Engineer: A phenylalanine on a helix marks this site, with arginines and a serine close by. The target is a bacterial rhodanese-like domain-containing protein.

Target sequence: MNFVKNLTLSQVNSMIETLIQEMNLDQVYQAFQTPPENTVFLDIRRPEEWAEGVIPGAETIRLNNLNQVLEKLDKSKTYIVICRSGFRSEIACQEMAEAGFKNLFNFADGMLAWYEKGYPTAQVNT

Starting nanobody, numbered sequentially along the chain: QVQLQESGGGLVQAGGSLRLSCAASGRTSKNFAIGWFRQAPGKEREFVAAITWSSGDTKYVDSVKGRFTISRDNSKNTVYLEMNSLKPEDTAVYYCGAEDSLTDISEKPSRYDYWGQGTQVTVSS

Backbone model:
Amino acid sequence: MNFVKNLTLSQVNSMIETLIQEMNLDQVYQAFQTPPENTVFLDIRRPEEWAEGVIPGAETIRLNNLNQVLEKLDKSKTYIVICRSGFRSEIACQEMAEAGFKNLFNFADGMLAWYEKGYPTAQVNT
Amino acid sequence: QVQLQESGGGLVQAGGSLRLSCAASGRTSKNFAIGWFRQAPGKEREFVAAITWSSGDTKYVDSVKGRFTISRDNSKNTVYLEMNSLKPEDTAVYYCGAEDSLTDISEKPSRYDYWGQGTQVTVSS
């Protein structure tokens, strides 16, 4: 639809929310085991949080640097966005949607749920 | 986008009371905690009290226990800090911050990713 510039802020926010889907732990784990094509796991936590372990293969870009690198990311890919509890990653998804990313999933309960289940983790190269 | 706005600061005499408010812009996730911190001139920002949004768990620094009460009103997306029996050493700029949390609360400012602009509390002797 080509009429975005005539929409209210509320209407724009509603459209952005429909671009972002939530994934629970089981769905994220299934995607980890059998990665869909053109899908990136994106961990937007701080570096000291990555030290506790990330989902293997995840890209790491801390949230406060994300806007500076959005133009370098392939907006046609699918992103599963990850933080500690789903709070920051929802905000990151909203920022990415505003920047034109179309296929966004928020990991709703984040790495806390991943750690509690005992699922695999990797260390970020230090 | 998360926005935090403090209100309720002011000048009060020792032994008096103030109620601070921290209004948060609503989003779908409830997996966060709101913490109150304070900063006196030349000092580091220090933890005062916090509450988890979903579970309602609270934590207080020892110096305010029994005098300050933190609470939340889910319908207004607002956290309150009731400050009673105020002392001159409570004088500071009070900030609210938000961190990712399910049931845990951090006292470290570095764990809070979003901050309000602060509200001045001045307690005269």

Analyst: That phenylalanine is the target's F87, which the binder's CDR1 and CDR3 both touch. Every structure here is computed, and every statement about binding rests on a prediction of the interface, not a measurement.

Engineer: What does D100E do in CDR3?

Analyst: The variant is a far poorer predicted binder. The binder's D100 hydrogen-bonds to the target's R84 and S85, touches F87 and forms a salt bridge with R88. With glutamate, no reliable pose emerges. The extra methylene may be hard to accommodate in this particular design.

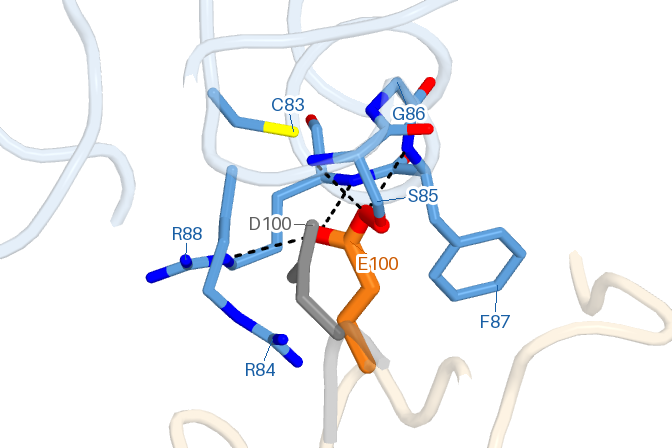
D100E near the target's R84, S85, F87 and R88, with the old side chain gray, the new one orange and target residues blue. Each close-up shows one of several predicted models, with close polar atoms joined by dashes; a bond that most other predictions lack is treated as absent in the text.

Engineer: And R27H, in CDR1?

Analyst: It is predicted to bind better and becomes the incumbent. The arginine only grazes the target's E90 and Q94, whereas histidine rests against F87, although the binder's D100 loses its own contact there. A compact ring plausibly suits that aromatic surface.

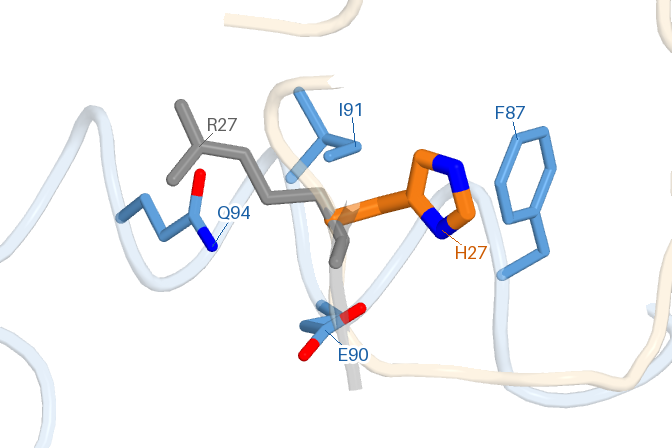
R27H with the target's F87, E90, I91 and Q94.

Engineer: What about G26R with T28R, on either side?

Analyst: This is a better predicted binder, so both carry forward. The binder's T28 hydrogen-bonds only to the target's E90. R28 keeps the backbone bond there, reaches the backbones of E17 and I20, and forms a salt bridge with E22. The binder's R26 has no lasting contact, while H27 adds the target's I91. A long cation reaching an acidic patch is the likely gain, but the mutations are not separated.

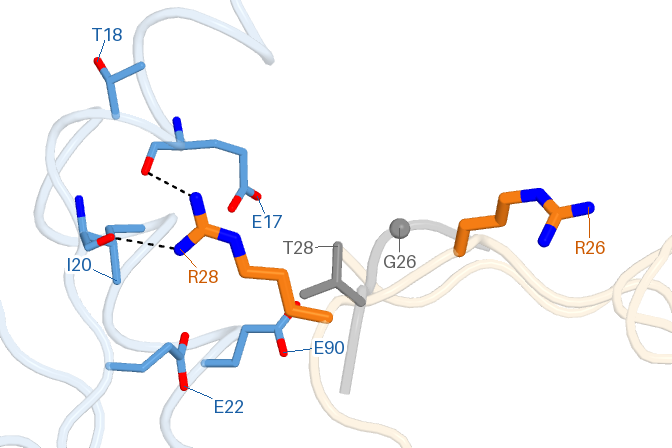
G26R and T28R with the target's E17, I20, E22 and E90.

Engineer: What does D100E do on this background?

Analyst: Here it is predicted to bind better, and it joins the incumbent. Glutamate keeps the salt bridge with the target's R88, touches F87, and hydrogen-bonds to the S85 side chain and the backbones of S85, G86 and F87. The binder's S110 and R111 also gain backbone bonds to the target's R46. Since the same mutation fares so differently, the altered CDR1 may seat the binder where the longer acid fits.

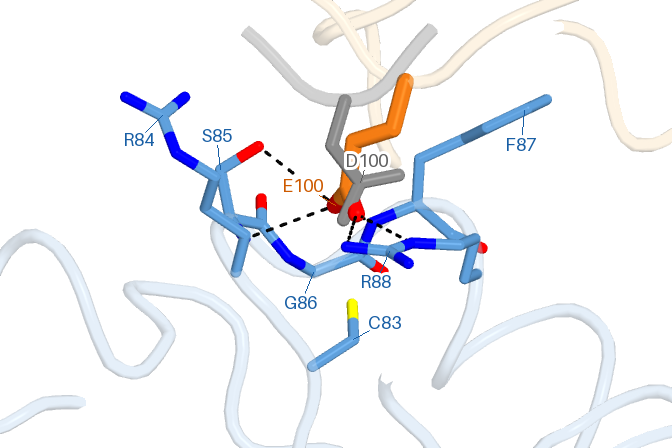
D100E with the target's R84, S85, G86, F87 and R88.

Engineer: How does the binder fare with Y112M, in CDR3?

Analyst: It is predicted to bind far worse. The tyrosine hardly reaches the target's R46, and methionine makes no lasting contact, so direct contacts explain little. The binder's S110 loses its bond to R46 and D113 leaves the target's L63, hinting that tyrosine supports the loop's shape.

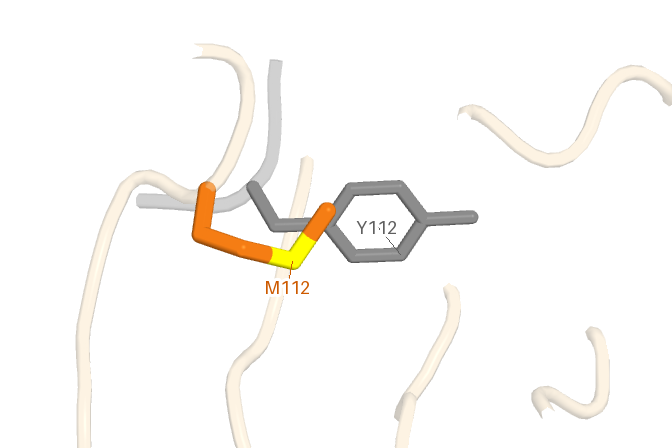
Y112M, with no target residue close enough to draw.

Engineer: And Y112W together with Y114I?

Analyst: That pair makes a poorer predicted binder. Tryptophan finds no stable contact. The binder's Y114 spans the target's L63, F87 and I91, but isoleucine keeps only I91, and S110 again loses R46. Reduced hydrophobic coverage could matter, though either mutation may be responsible.

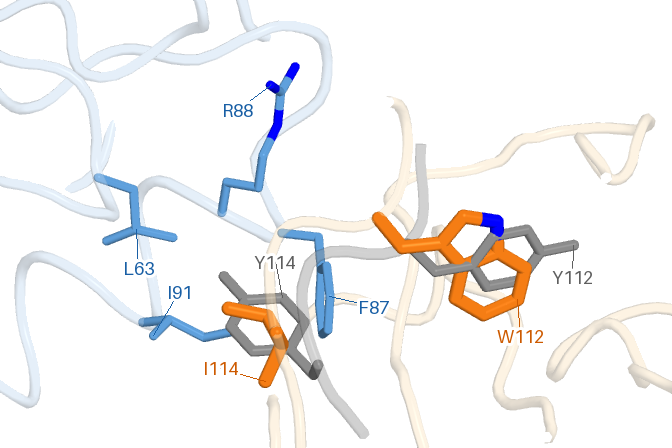
Y112W and Y114I with the target's L63, F87, R88 and I91.

Engineer: What happens with S110L and D113K, in the same loop?

Analyst: The variant is predicted to bind far worse. In the incumbent, the S110 backbone bonds to the target's R46, and D113 forms a salt bridge with R46 and touches L63. The variant has no dependable pose. Lysine facing an arginine could be repelled, but leucine's share is unknown.

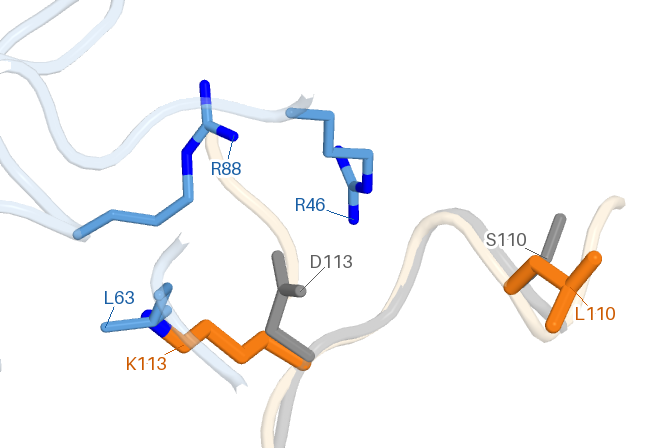
S110L and D113K laid onto the earlier pose, with the target's R46, L63 and R88.

Engineer: What about R28K in CDR1 with L102I in CDR3?

Analyst: Predicted binding is about the same, and the incumbent stays. Lysine still touches the target's E22 and keeps the backbone bond to E90, but loses the salt bridge and the bonds to E17 and I20. Position 102 trades the target's L112 for S85. Those arginine bonds may be dispensable, unless the two mutations offset each other.

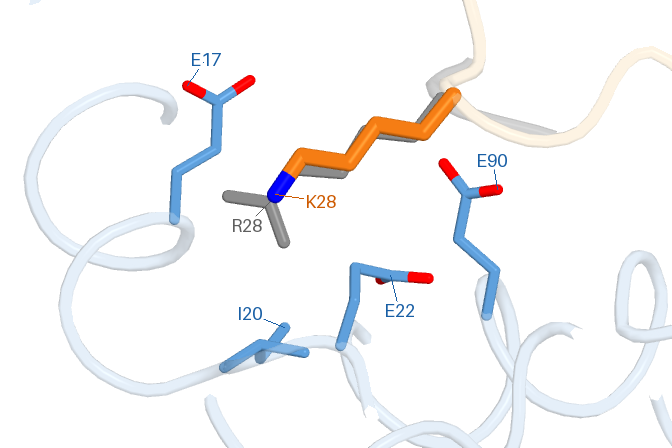
R28K with the target's E17, I20, E22 and E90.

Engineer: And N31S, in CDR1?

Analyst: A far poorer predicted binder results. The binder's N31 lies against the target's S85 and hydrogen-bonds to its backbone. Serine only brushes S85 and F87, probably because it is too short to replace the amide.

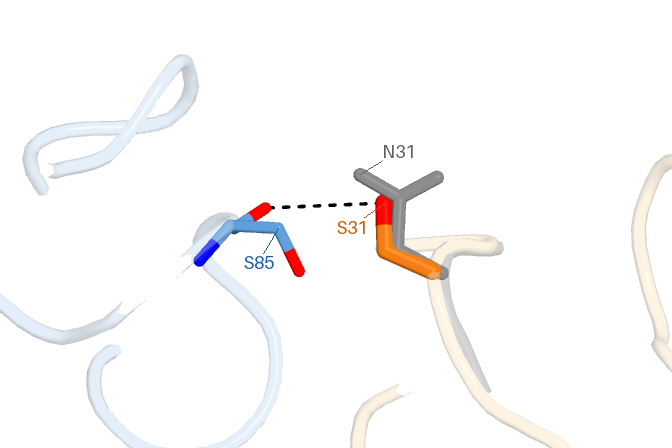
N31S beside the target's S85.

Engineer: What does S29G with N31Y give?

Analyst: It is predicted to bind far worse. The binder's S29 touches the target's F87 and bonds to E90 through its backbone, while N31 holds S85. No trustworthy pose remains. Glycine may loosen the loop and tyrosine may crowd S85, but their effects cannot be told apart.

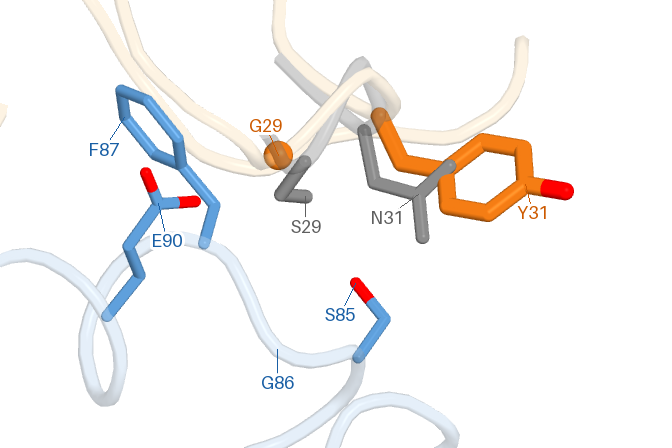
S29G and N31Y laid onto the earlier pose, with the target's S85, G86, F87 and E90.

Engineer: And N31V alone?

Analyst: Valine makes it a far poorer predicted binder, with no settled pose. Its side chain cannot hydrogen-bond to the target's S85 backbone. Taken with serine, this suggests the position needs both asparagine's reach and its polarity.

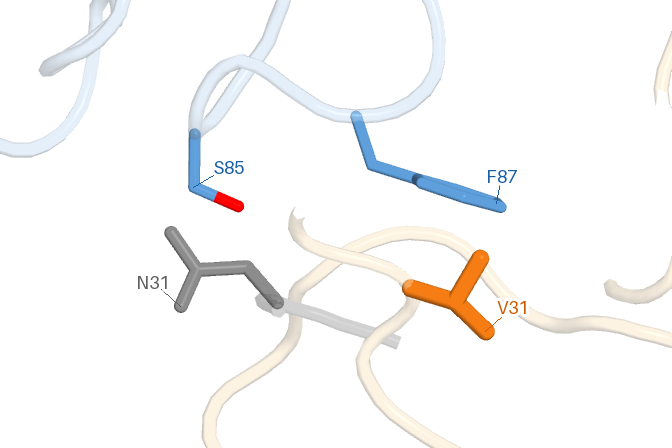
N31V laid onto the earlier pose, with the target's S85 and F87.

Engineer: How about E99L, in CDR3?

Analyst: The variant is predicted to bind worse. The glutamate just skims the target's F87, and leucine makes no persistent contact. The binder's E100 even gains a bond to the target's R88 backbone, so the contacts leave this drop unexplained.

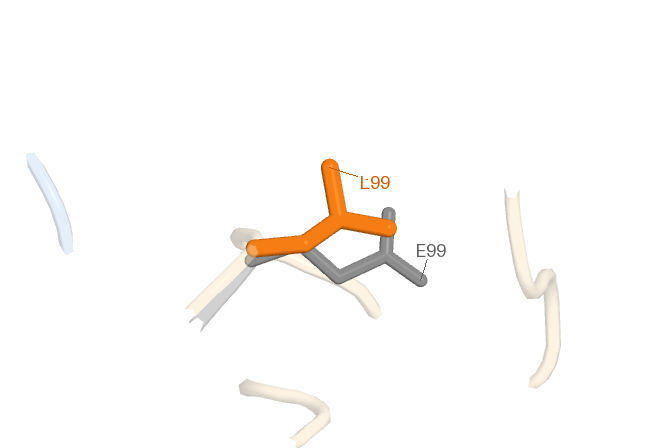
E99L, with no target residue near enough to show.

Engineer: What does S29D do in CDR1?

Analyst: It gives a far poorer predicted binder. Serine sits against the target's F87 with its backbone bonded to E90, and aspartate yields no reliable pose. A negative charge beside an aromatic ring and another acid is plausibly unwelcome.

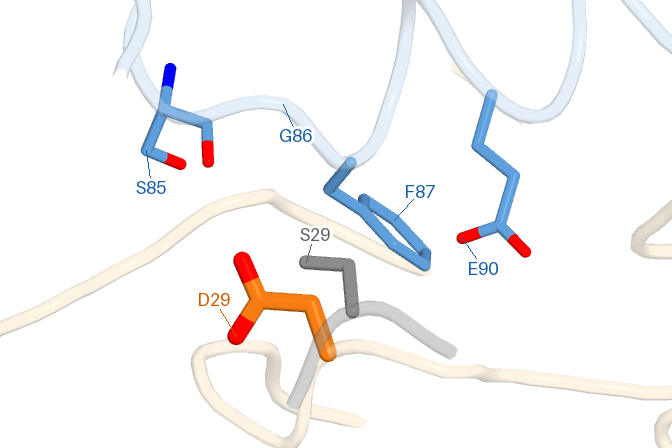
S29D with the target's S85, G86, F87 and E90.

Engineer: And D113Q, in CDR3?

Analyst: This one is predicted to bind far worse. Glutamine gives up the salt bridge to the target's R46 and the contact with L63, merely grazing R88. The binder's S110 and R111 lose their bonds to R46 too. The acid seems to anchor this whole stretch, which also fits the variant containing D113K.

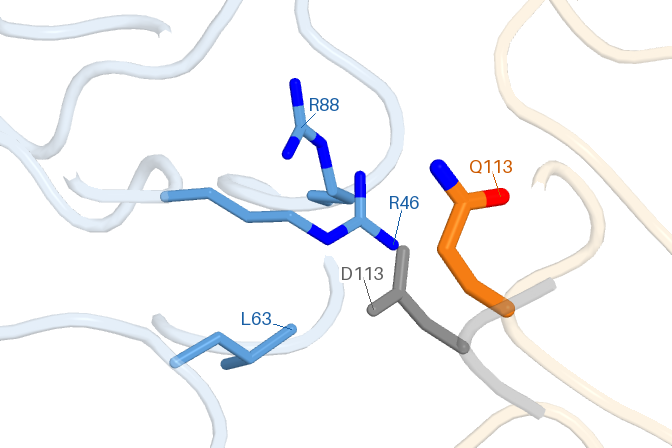
D113Q with the target's R46, L63 and R88.

Engineer: What about F32W, in CDR1?

Analyst: With tryptophan, it is a far poorer predicted binder. Both rings contact the target's F87, while the binder's V2 gains F87 and D113 loses L63. The larger ring may nudge the binder out of place, though these small contact changes hardly account for the drop.

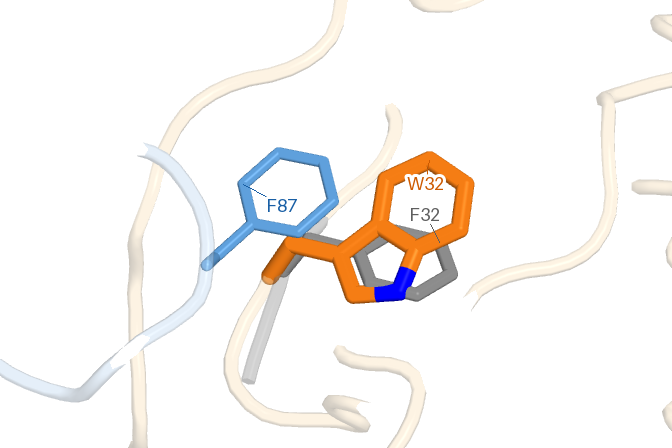
F32W beside the target's F87.

Engineer: And R28Y?

Analyst: It is predicted to bind far worse. Tyrosine abandons the target's E17, I20, E22 and E90 for F87 and I91. The binder's H27 loses both of those contacts, and S29 loses F87. CDR1 appears to shift, and new bonds from the binder's Q1 and R26 do not compensate.

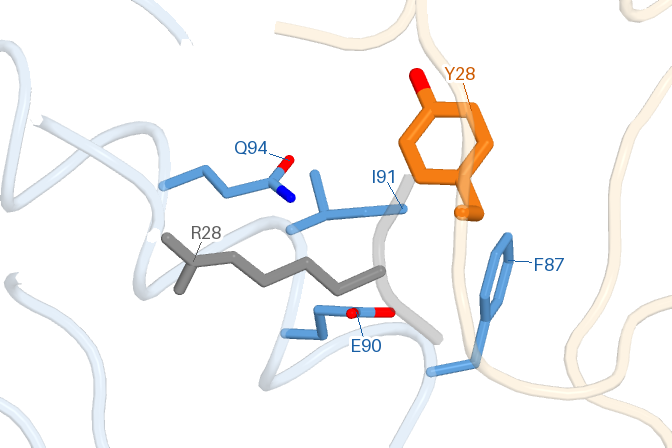
R28Y with the old binder laid onto the new pose, showing the target's F87, E90, I91 and Q94.

Engineer: Which design comes out best overall?

Analyst: The incumbent carrying G26R, R27H, T28R and D100E. It is a far better predicted binder than the start, with a confidently modelled interface.

Its sequence: QVQLQESGGGLVQAGGSLRLSCAASRHRSKNFAIGWFRQAPGKEREFVAAITWSSGDTKYVDSVKGRFTISRDNSKNTVYLEMNSLKPEDTAVYYCGAEESLTDISEKPSRYDYWGQGTQVTVSS

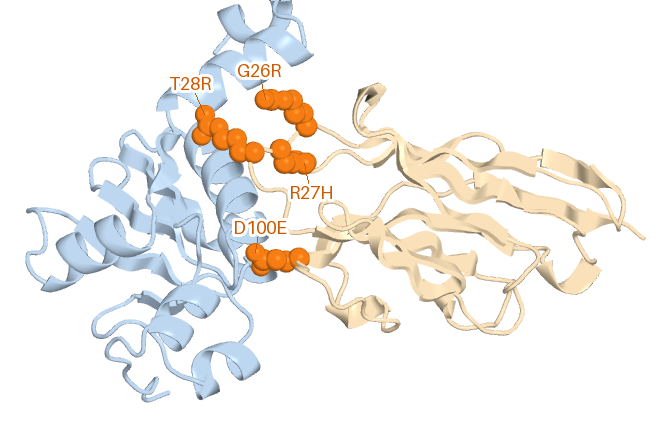
The final complex, with the target pale blue, the binder pale orange and side chains that differ from the start as orange spheres.

Engineer: So what does this target want from a binder?

Analyst: The predictions favor surrounding the target's F87 with the binder's H27, small neutral S29, F32 and Y114, with H27 and Y114 also covering I91. They favor a long cation at binder position 28, facing the target's E22, and asparagine at 31 for the S85 backbone. CDR3 needs acids for the target's arginines: aspartate at 113 for R46, and glutamate at 100 for R88, though glutamate is favored only with the altered CDR1.

They disfavor an acid at binder position 29, tyrosine at 28, a larger ring at 32, and losing the amide at 31 or the charge at 113. The binder's E99 and Y112 also look worth keeping, although they make little contact with the target.